Design review of a minibinder against RadA

The target is the DNA repair protein RadA from an Actinomycetes bacterium, possibly a single domain of it. The site lies mainly on beta strands and their neighbouring loops.

Target sequence: MTVALEGRRALLAEIQSLVSASNSDGRDWGNSRRVTSGLDNSRTAMTLAVLELRAGIKISGRDVYVATVGGMKISEPSADLAVALSVASAAKGLALPADLVAIGEVGLAGEIRKVTGINQRVAEAARLGFKRAIVPVGSDLKIAGIEILEAARVEQAISKVKIN

Starting design, 88 residues: SRRARAERRAAELVERINRELSPAARRRLRRQLRSLGRVGGPSFLPEFLRQQARRYESEAFSRLADVVENAGPERDEEFLEVIEDYIN

Predicted starting complex, target first:
């Protein structure tokens, strides 16, 4: 789950990710399918590359599906962290906590960057009953009813949500 | 026929899923299946069902994934439609 801003509105969005078992003998790096819907294709591709190169999440040789549920479109970078965690979870065959939202931009080096309106996004998640939010370090949030997890890097975020 | 037997088995497993899941969980499942079919991902159906089996700790989802996987990838879209039709 993540929270997007559409104009002044904070909107909860579900990101669904699926990662197949390898469909090659380990040498077929170029034939894997990537299906992306409701998300920026270039950002999603970058986030997948960062997962493999910086966080050690093996997705080469595997088909990957990443989509928003229900036809929502998210064009902003704030969904990057949610995409990263969703794909990492799917690749490892482990579930993310059901009460978790993830909000943050992911850079090429694997850093998690601050996003506009982080307080408004997390406040909406808290209002909806989510119990944990993972956000960029330095967000300085004080929101009742929700635990704030901070991460500076994608691999740190993966460890903190217990999918390692 | 083998085709009809697989379809009946799938329908029976979906009926178990209907009894196992809350109405809210069934609505979420229906939305997820619709998204999977709409964006051309029916080849992901077995993995989707195994993901749901882990999420809900459900043998019914695991067996449904086996039925779909054993029927072959050419029937993935057919089974997606069957599952969508039988989810309440």
């Amino acid at each position: 789950m993540t929270v997007a801003l559409e104009g002044r509105r904070a909107l909860l969005a579900e990101i669904q990710s699926l990662v197949s078992a390898s469909n090659s003998d380990g040498r077929d790096w170029g034939n894997s399918r990537r299906v992306t819907s409701g998300l920026d294709n270039s950002r999603t591709a970058m986030t997948l590359a960062v997962l493999e190169l910086r966080a050690g999440i093996k997705i080469s040789g595997r088909d990957v599906y990443v989509a928003t549920v229900g036809g929502m479109k998210i064009s902003e970078p704030s969904a990057d962290l949610a995409v990263a965690l969703s794909v990492a979870s799917a690749a490892k065959g482990l579930a993310l906590p059901a009460d978790l939202v993830a909000i943050g931009e992911v850079g090429l080096a694997g850093e998690i960057r601050k996003v506009t309106g982080i307080n408004q996004r997390v406040a909406e998640a808290a209002r909806l009953g989510f119990k944990r939010a993972i956000v960029p370090v330095g967000s300085d949030l004080k929101i009742a009813g929700i635990e704030i997890l901070e991460a500076a890097r994608v691999e740190q975020a993966i460890s903190k949500v217990k999918i390692n | 026929s083998r085709r009809a037997r697989a379809e009946r088995r799938a329908a029976e497993l979906v009926e178990r899923i209907n009894r196992e899941l809350s109405p809210a969980a069934r609505r979420r499942l229906r939305r997820q299946l619709r998204s999977l079919g709409r964006v051309g991902g029916p080849s992901f159906l077995p993995e989707f069902l195994r993901q749901q089996a882990r999420r809900y700790e459900s043998e019914a989802f695991s067996r449904l994934a086996d039925v779909v996987e054993n029927a072959g990838p050419e029937r993935d879209e057919e089974f997606l439609e069957v599952i969508e039709d039988y989810i309440n």

On the binder's second helix, R28 and Q32 meet target E14, while S35, L36 and V39 gather around target Y65. A short loop passes target R33 and leads into the third helix, where binder F44, E47, F48 and Q51 surround target L18.

Every structure and effect described here comes from computational prediction, not measurement. Each trial is compared with the template, the best design up to that point.

In the first trial, variant R28E is predicted to be a compromised binder. The arginine forms a salt bridge with target E14, whereas glutamate finds no lasting partner and the binder sits differently. Repulsion between the two acids is a likely cause, and R28 stays.

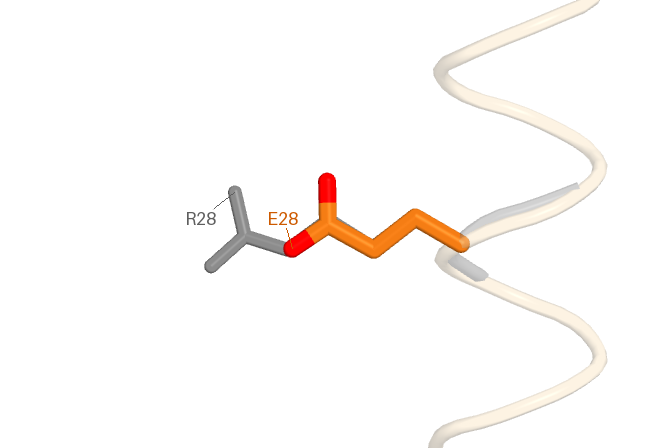
R28E, with the old binder overlaid on the new pose, the old side chain gray and the new orange; target residues, blue in other close-ups, are too distant to appear. Throughout, dashed lines are the polar contacts of just the one model drawn; the discussion ignores those that don't recur across predictions.

R31F yields a binder expected to grip about as firmly as the template. Either side chain only grazes target V69 from the second helix. Binder L36 loses its backbone hydrogen bond to target Y65, and binder V39 its contact with target S37, at little apparent cost. The mutation is not kept.

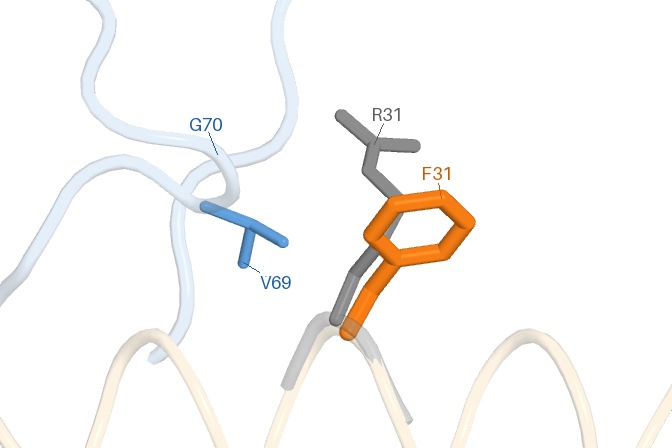
R31F beside target V69 and G70.

With S35Y, predicted affinity is greatly diminished. The serine hydrogen-bonds to the backbone of target G70 and, through its own backbone, to target Y65. The variant cannot be placed reliably, perhaps because a ring is too large for so close an approach. Serine stays.

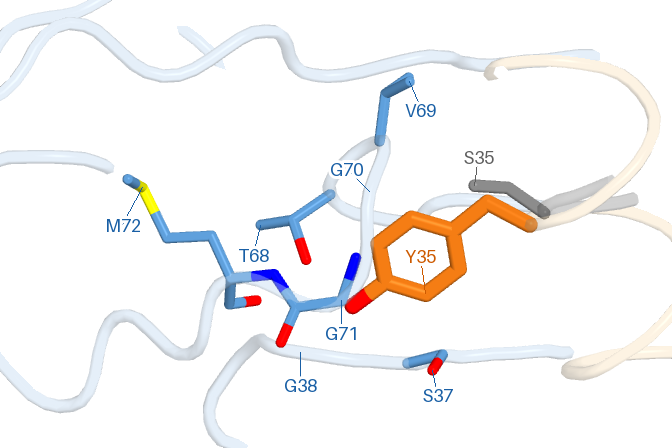
S35Y overlaid on the template's pose, near target S37, T68, V69 and G70.

For L80Y, binding is expected to fall sharply. The leucine, in the fifth helix, has no regular contact with the target. The tyrosine lies against target W29 in a changed binding arrangement, so its new contact is no simple addition to the interface. It is dropped.

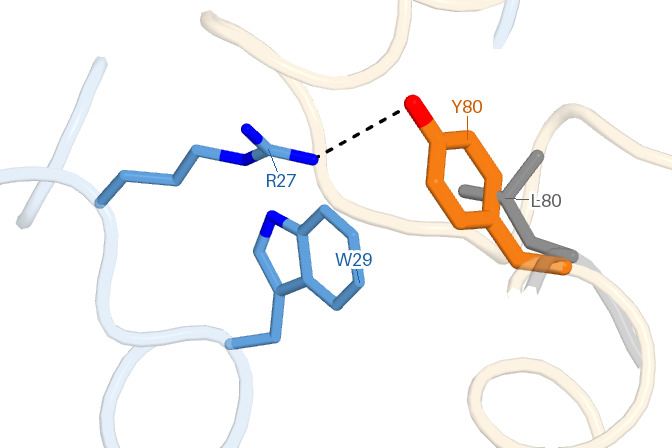
L80Y near target R27 and W29, with the old binder overlaid on the new pose.

Variant G40D/R54K is modelled as a severely compromised binder. In the template, the backbone of loop residue G40 hydrogen-bonds to target R33, and binder R54 to the backbone of target G93. The variant has no dependable placement, and the two effects cannot be separated. Neither mutation is kept.

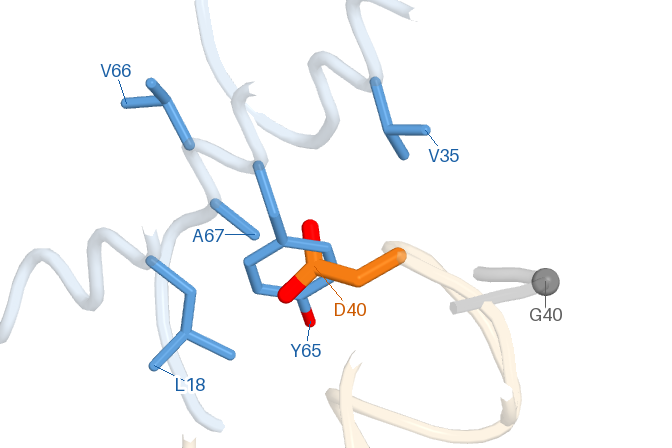
G40D overlaid on the template's pose, near target L18, V35 and Y65.

L36I gives a binder predicted to hold the target less firmly. Leucine rests against target Y65 and makes a backbone hydrogen bond to it, while isoleucine meets target A49 in a different pose. Branching close to the backbone may fit poorly beside Y65, and leucine stays.

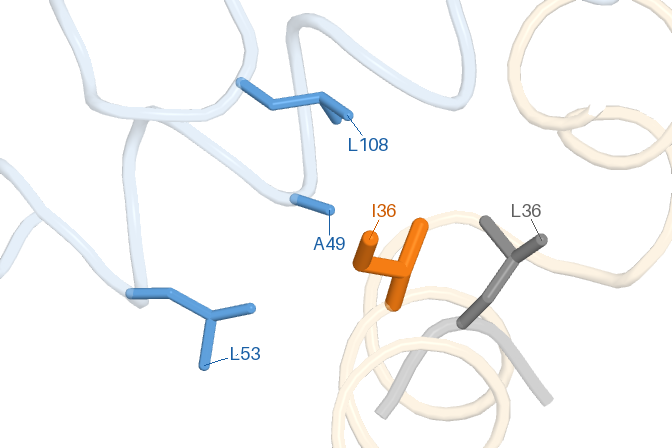
L36I near target A49, L53 and L108, with the old binder overlaid on the new pose.

After F48V, computed affinity is far below the template's. The phenylalanine covers target Q16 and L18, and with valine no convincing complex emerges. Valine may be too short to reach L18, and it also favors helices less. The template is unchanged.

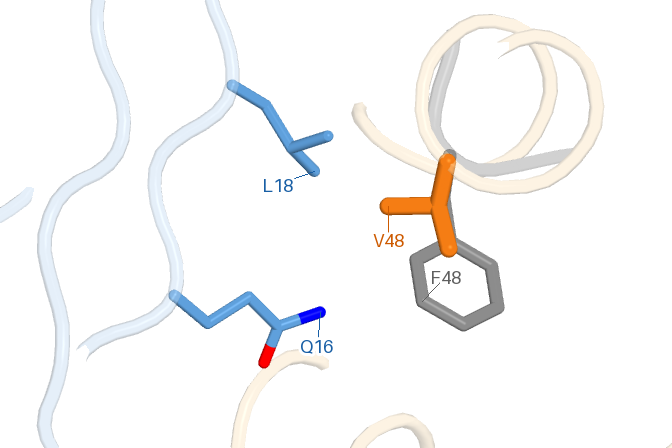
F48V overlaid on the template's pose, near target Q16 and L18.

For G41I, the prediction is a steep fall in binding. This loop glycine has no persistent target contact, so lost contacts do not explain why the variant's placement becomes uncertain. A bulky, branched side chain may crowd the loop or the target. It is set aside.

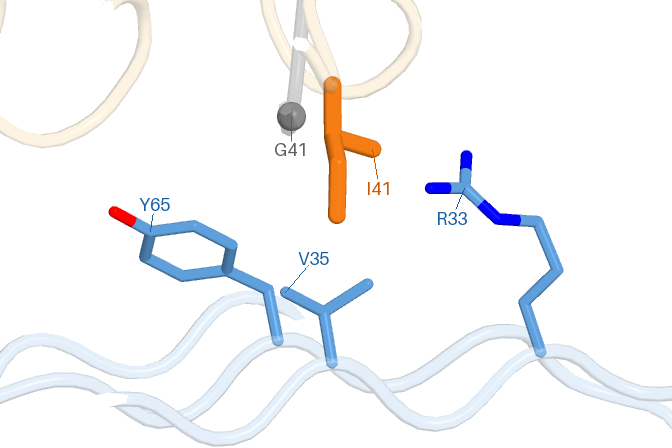
G41I overlaid on the template's pose, near target R33, V35 and Y65.

Variant V39A/F48L/E81A is predicted to be an improved binder. Where binder V39 leans on target S37 and Y65, alanine only brushes target V35 and S37. Binder L48 keeps target L18 but gives up Q16, and position 81 stays out of contact. Binder F44 and E47 gain target V35 and S20 respectively, although the hydrogen bonds from binder Q32 to target E14 and binder L36 to target Y65 disappear. Smaller side chains may let the third helix settle better, but no single mutation can be credited. All three enter the template.

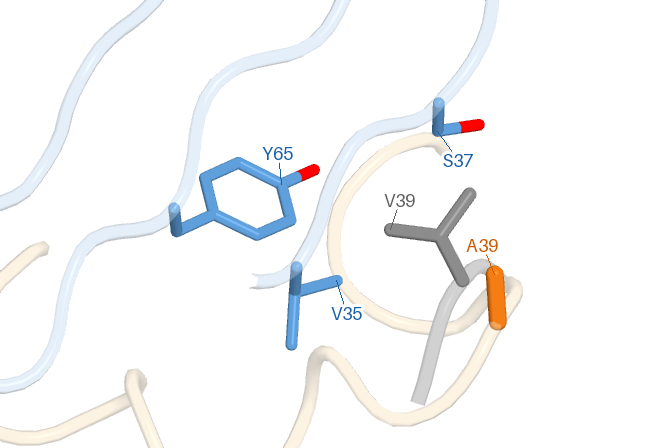
V39A beside target V35, S37 and Y65.

S35T yields a firmer modelled grip. Threonine keeps the hydrogen bond to the backbone of target G70, loses serine's backbone bond to target Y65 and adds packing against target V69. Binder Q32 now contacts V69 too, and both hydrogen bonds lost in the previous trial return. The extra methyl group seems to add nonpolar contact while preserving the hydroxyl. T35 is carried forward.

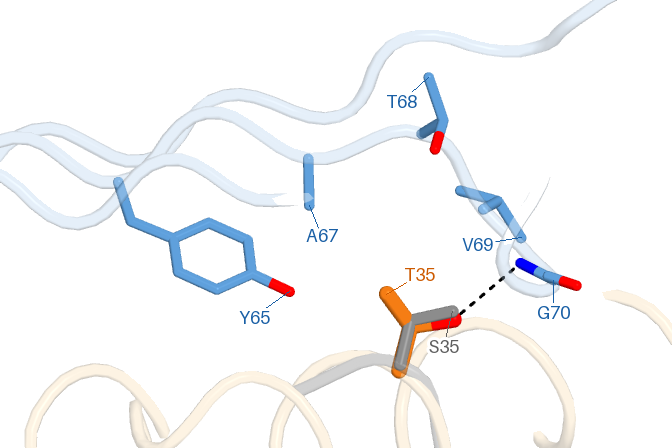
S35T beside target Y65, V69 and G70.

With L36K/S43A/E47K, predicted affinity is much diminished. The mutations replace the leucine on target Y65, remove the hydroxyl that bonds to target R33 and reverse a charge beside target L18. No reliable structure results, so any of these could be responsible. None is kept.

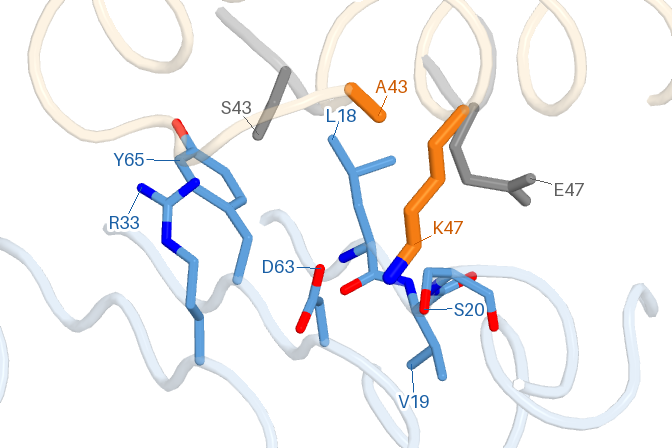
E47K and S43A overlaid on the template's pose, near target L18, S20, R33 and D63.

For F44L/E47Q/L48F, binding is expected to fall. Binder F44 spans target L18, D63, V64 and Y65, but leucine reaches only L18 and S20. Binder Q47 touches S20 in place of L18, and F48 remains on L18. Binder Q32 trades packing on target Q16 for a backbone hydrogen bond, and binder T35 gains one to Y65. Losing the ring at 44 is a plausible but unisolated cause, and the template stands.

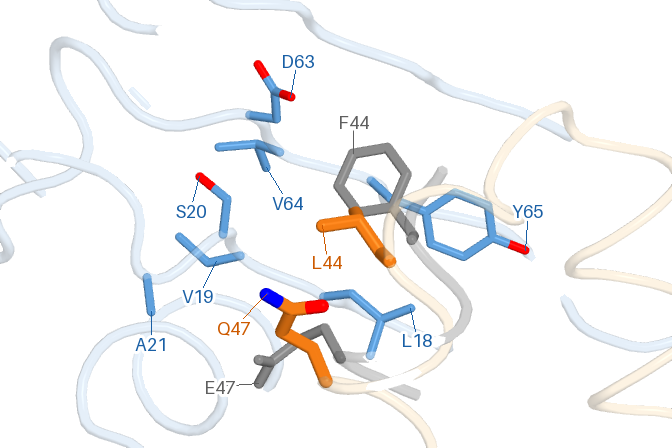
F44L and E47Q near target L18, S20, D63 and Y65.

Variant G41A comes out as an improved binder in the prediction. Where glycine has no lasting contact, alanine's methyl group nestles against target V35 and Y65, and binder R28 adds packing on target E14. Set beside G41I, this suggests a hydrophobic space with room for only a very small side chain. A41 joins the template.

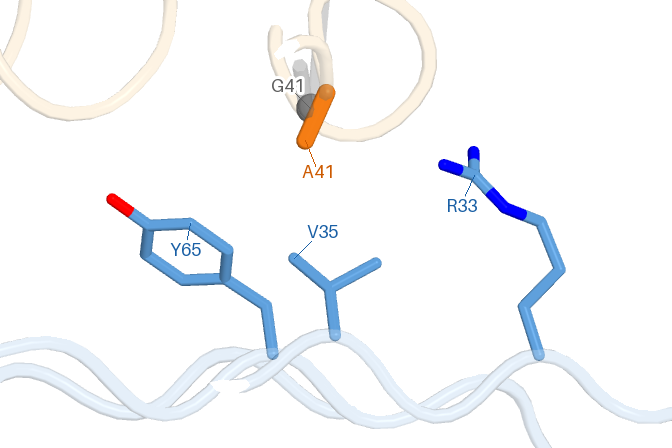
G41A beside target R33, V35 and Y65.

T35Y/A41F gives a binder expected to grip far less firmly. Rings replace the threonine at target V69 and G70 and the alanine at target V35 and Y65, leaving no trustworthy pose. Crowding would agree with both S35Y and G41I. Both mutations are dropped.

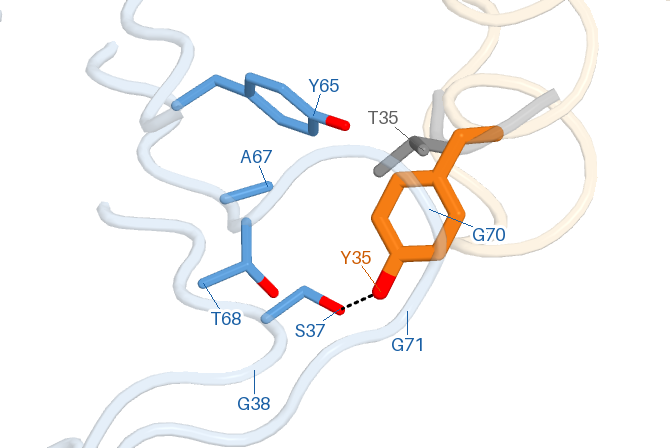
T35Y near target S37, Y65, T68 and G70.

With E47D/E84L, computed affinity improves. Binder E47 touches target L18 and S20, and the shorter aspartate keeps the negative charge and the L18 contact alone. Position 84, in the fifth helix, has no sustained target contact in either form. The contacts do not explain the gain, and the pair is carried forward together.

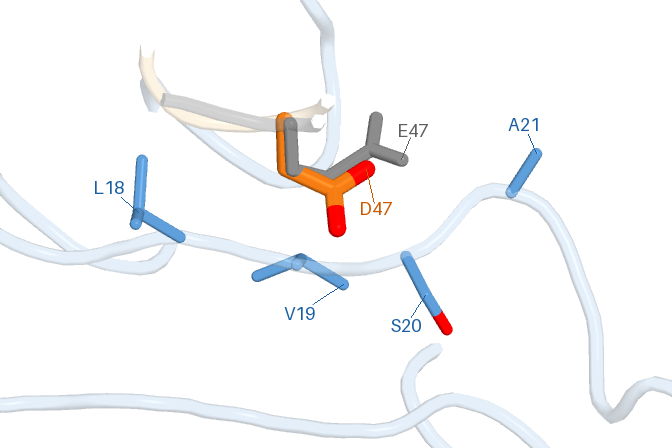
E47D beside target L18, V19, S20 and A21.

For Q32Y/F44A, binding is predicted to fall heavily. Binder Q32 hydrogen-bonds to target E14 and lies against target Q16 and V69, where tyrosine may not fit. Alanine at 44 removes the ring that bridges target L18 and Y65. The variant cannot be positioned with confidence, either change could account for that, and neither is kept.

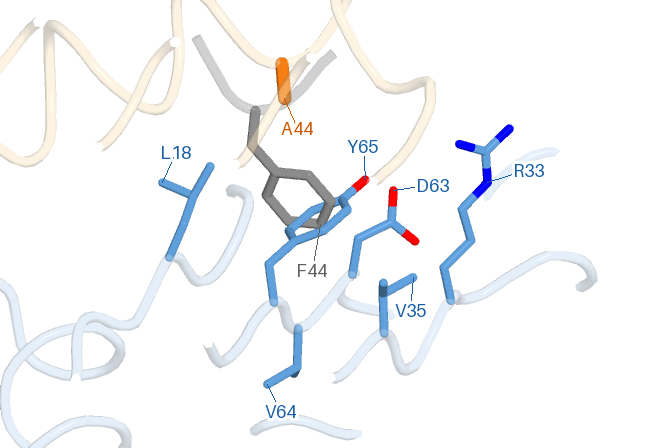
F44A near target L18, D63, V64 and Y65.

Variant F44Y/Q51L/R54S is modelled as a badly compromised binder. Tyrosine adds a hydroxyl to a well-surrounded ring. Leucine cannot make binder Q51's hydrogen bonds to target Q16 and the S17 backbone, and serine lacks arginine's reach toward target G93. Without a credible pose, these explanations remain inferences. The template is unchanged.

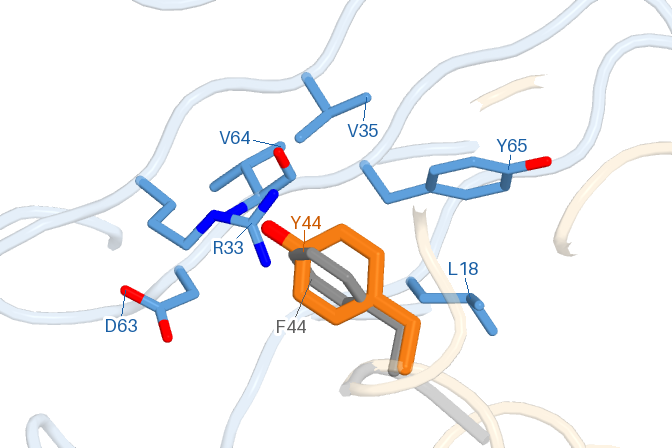
F44Y overlaid on the template's pose, near target L18, D63, V64 and Y65.

A39I/A41V yields a much weaker predicted grip. Isoleucine turns a glancing contact into packing on target S37 and Y65, but valine only skims target R33 and V35, losing alanine's fit against V35 and Y65. Binder R31 gains a salt bridge to target E14, while binder Q32 leaves target V69 and binder Q51 loses its bond to target Q16. Added bulk around the loop probably disturbs both helices. The pair is not kept.

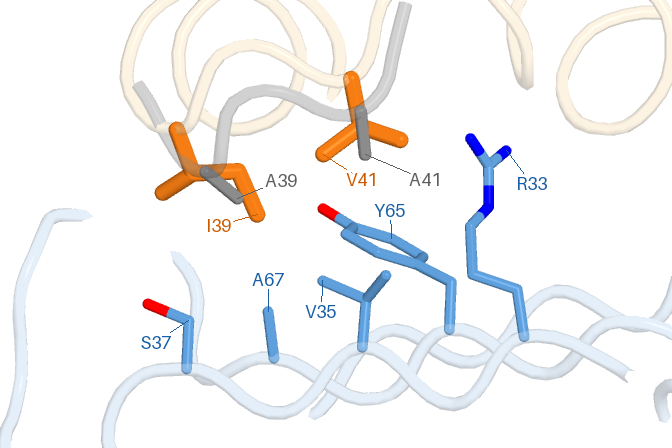
A39I and A41V near target R33, V35, S37 and Y65.

The best design overall is S35T/V39A/G41A/E47D/F48L/E81A/E84L. It is predicted to bind far better than the starting design, with a confidently modelled interface.

Final sequence: SRRARAERRAAELVERINRELSPAARRRLRRQLRTLGRAGAPSFLPDLLRQQARRYESEAFSRLADVVENAGPERDEEFLAVILDYIN

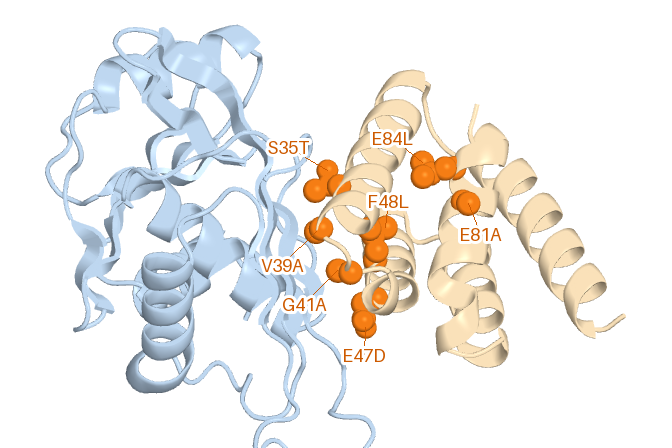
The final complex, with the target pale blue, the binder pale orange and side chains that differ from the start as orange spheres.

The predictions favor a binder that covers target L18 and Y65 with closely fitted nonpolar side chains: phenylalanine at 44 between them, leucine at 36 on Y65, leucine at 48 on L18, and alanine at 41 against target V35 and Y65. Binder position 35 suits threonine, small and hydroxyl-bearing, beside target V69 and G70. Only T35 and A41 are improvements established singly; A39, D47, L48 and the fifth-helix mutations arrive in combinations.

Around that centre, the favored design keeps its polar links: binder R28 and Q32 to target E14, S43 to target R33, Q51 to target Q16 and S17, and R54 to target G93. Of these, only R28 is tested alone. In the binder, the predictions argue against an acid at 28, tyrosine at 35 or 80, isoleucine at 36, valine at 48 and branched or bulky residues at 41. Every combination that replaces F44 also fares worse, so that ring is best left in place.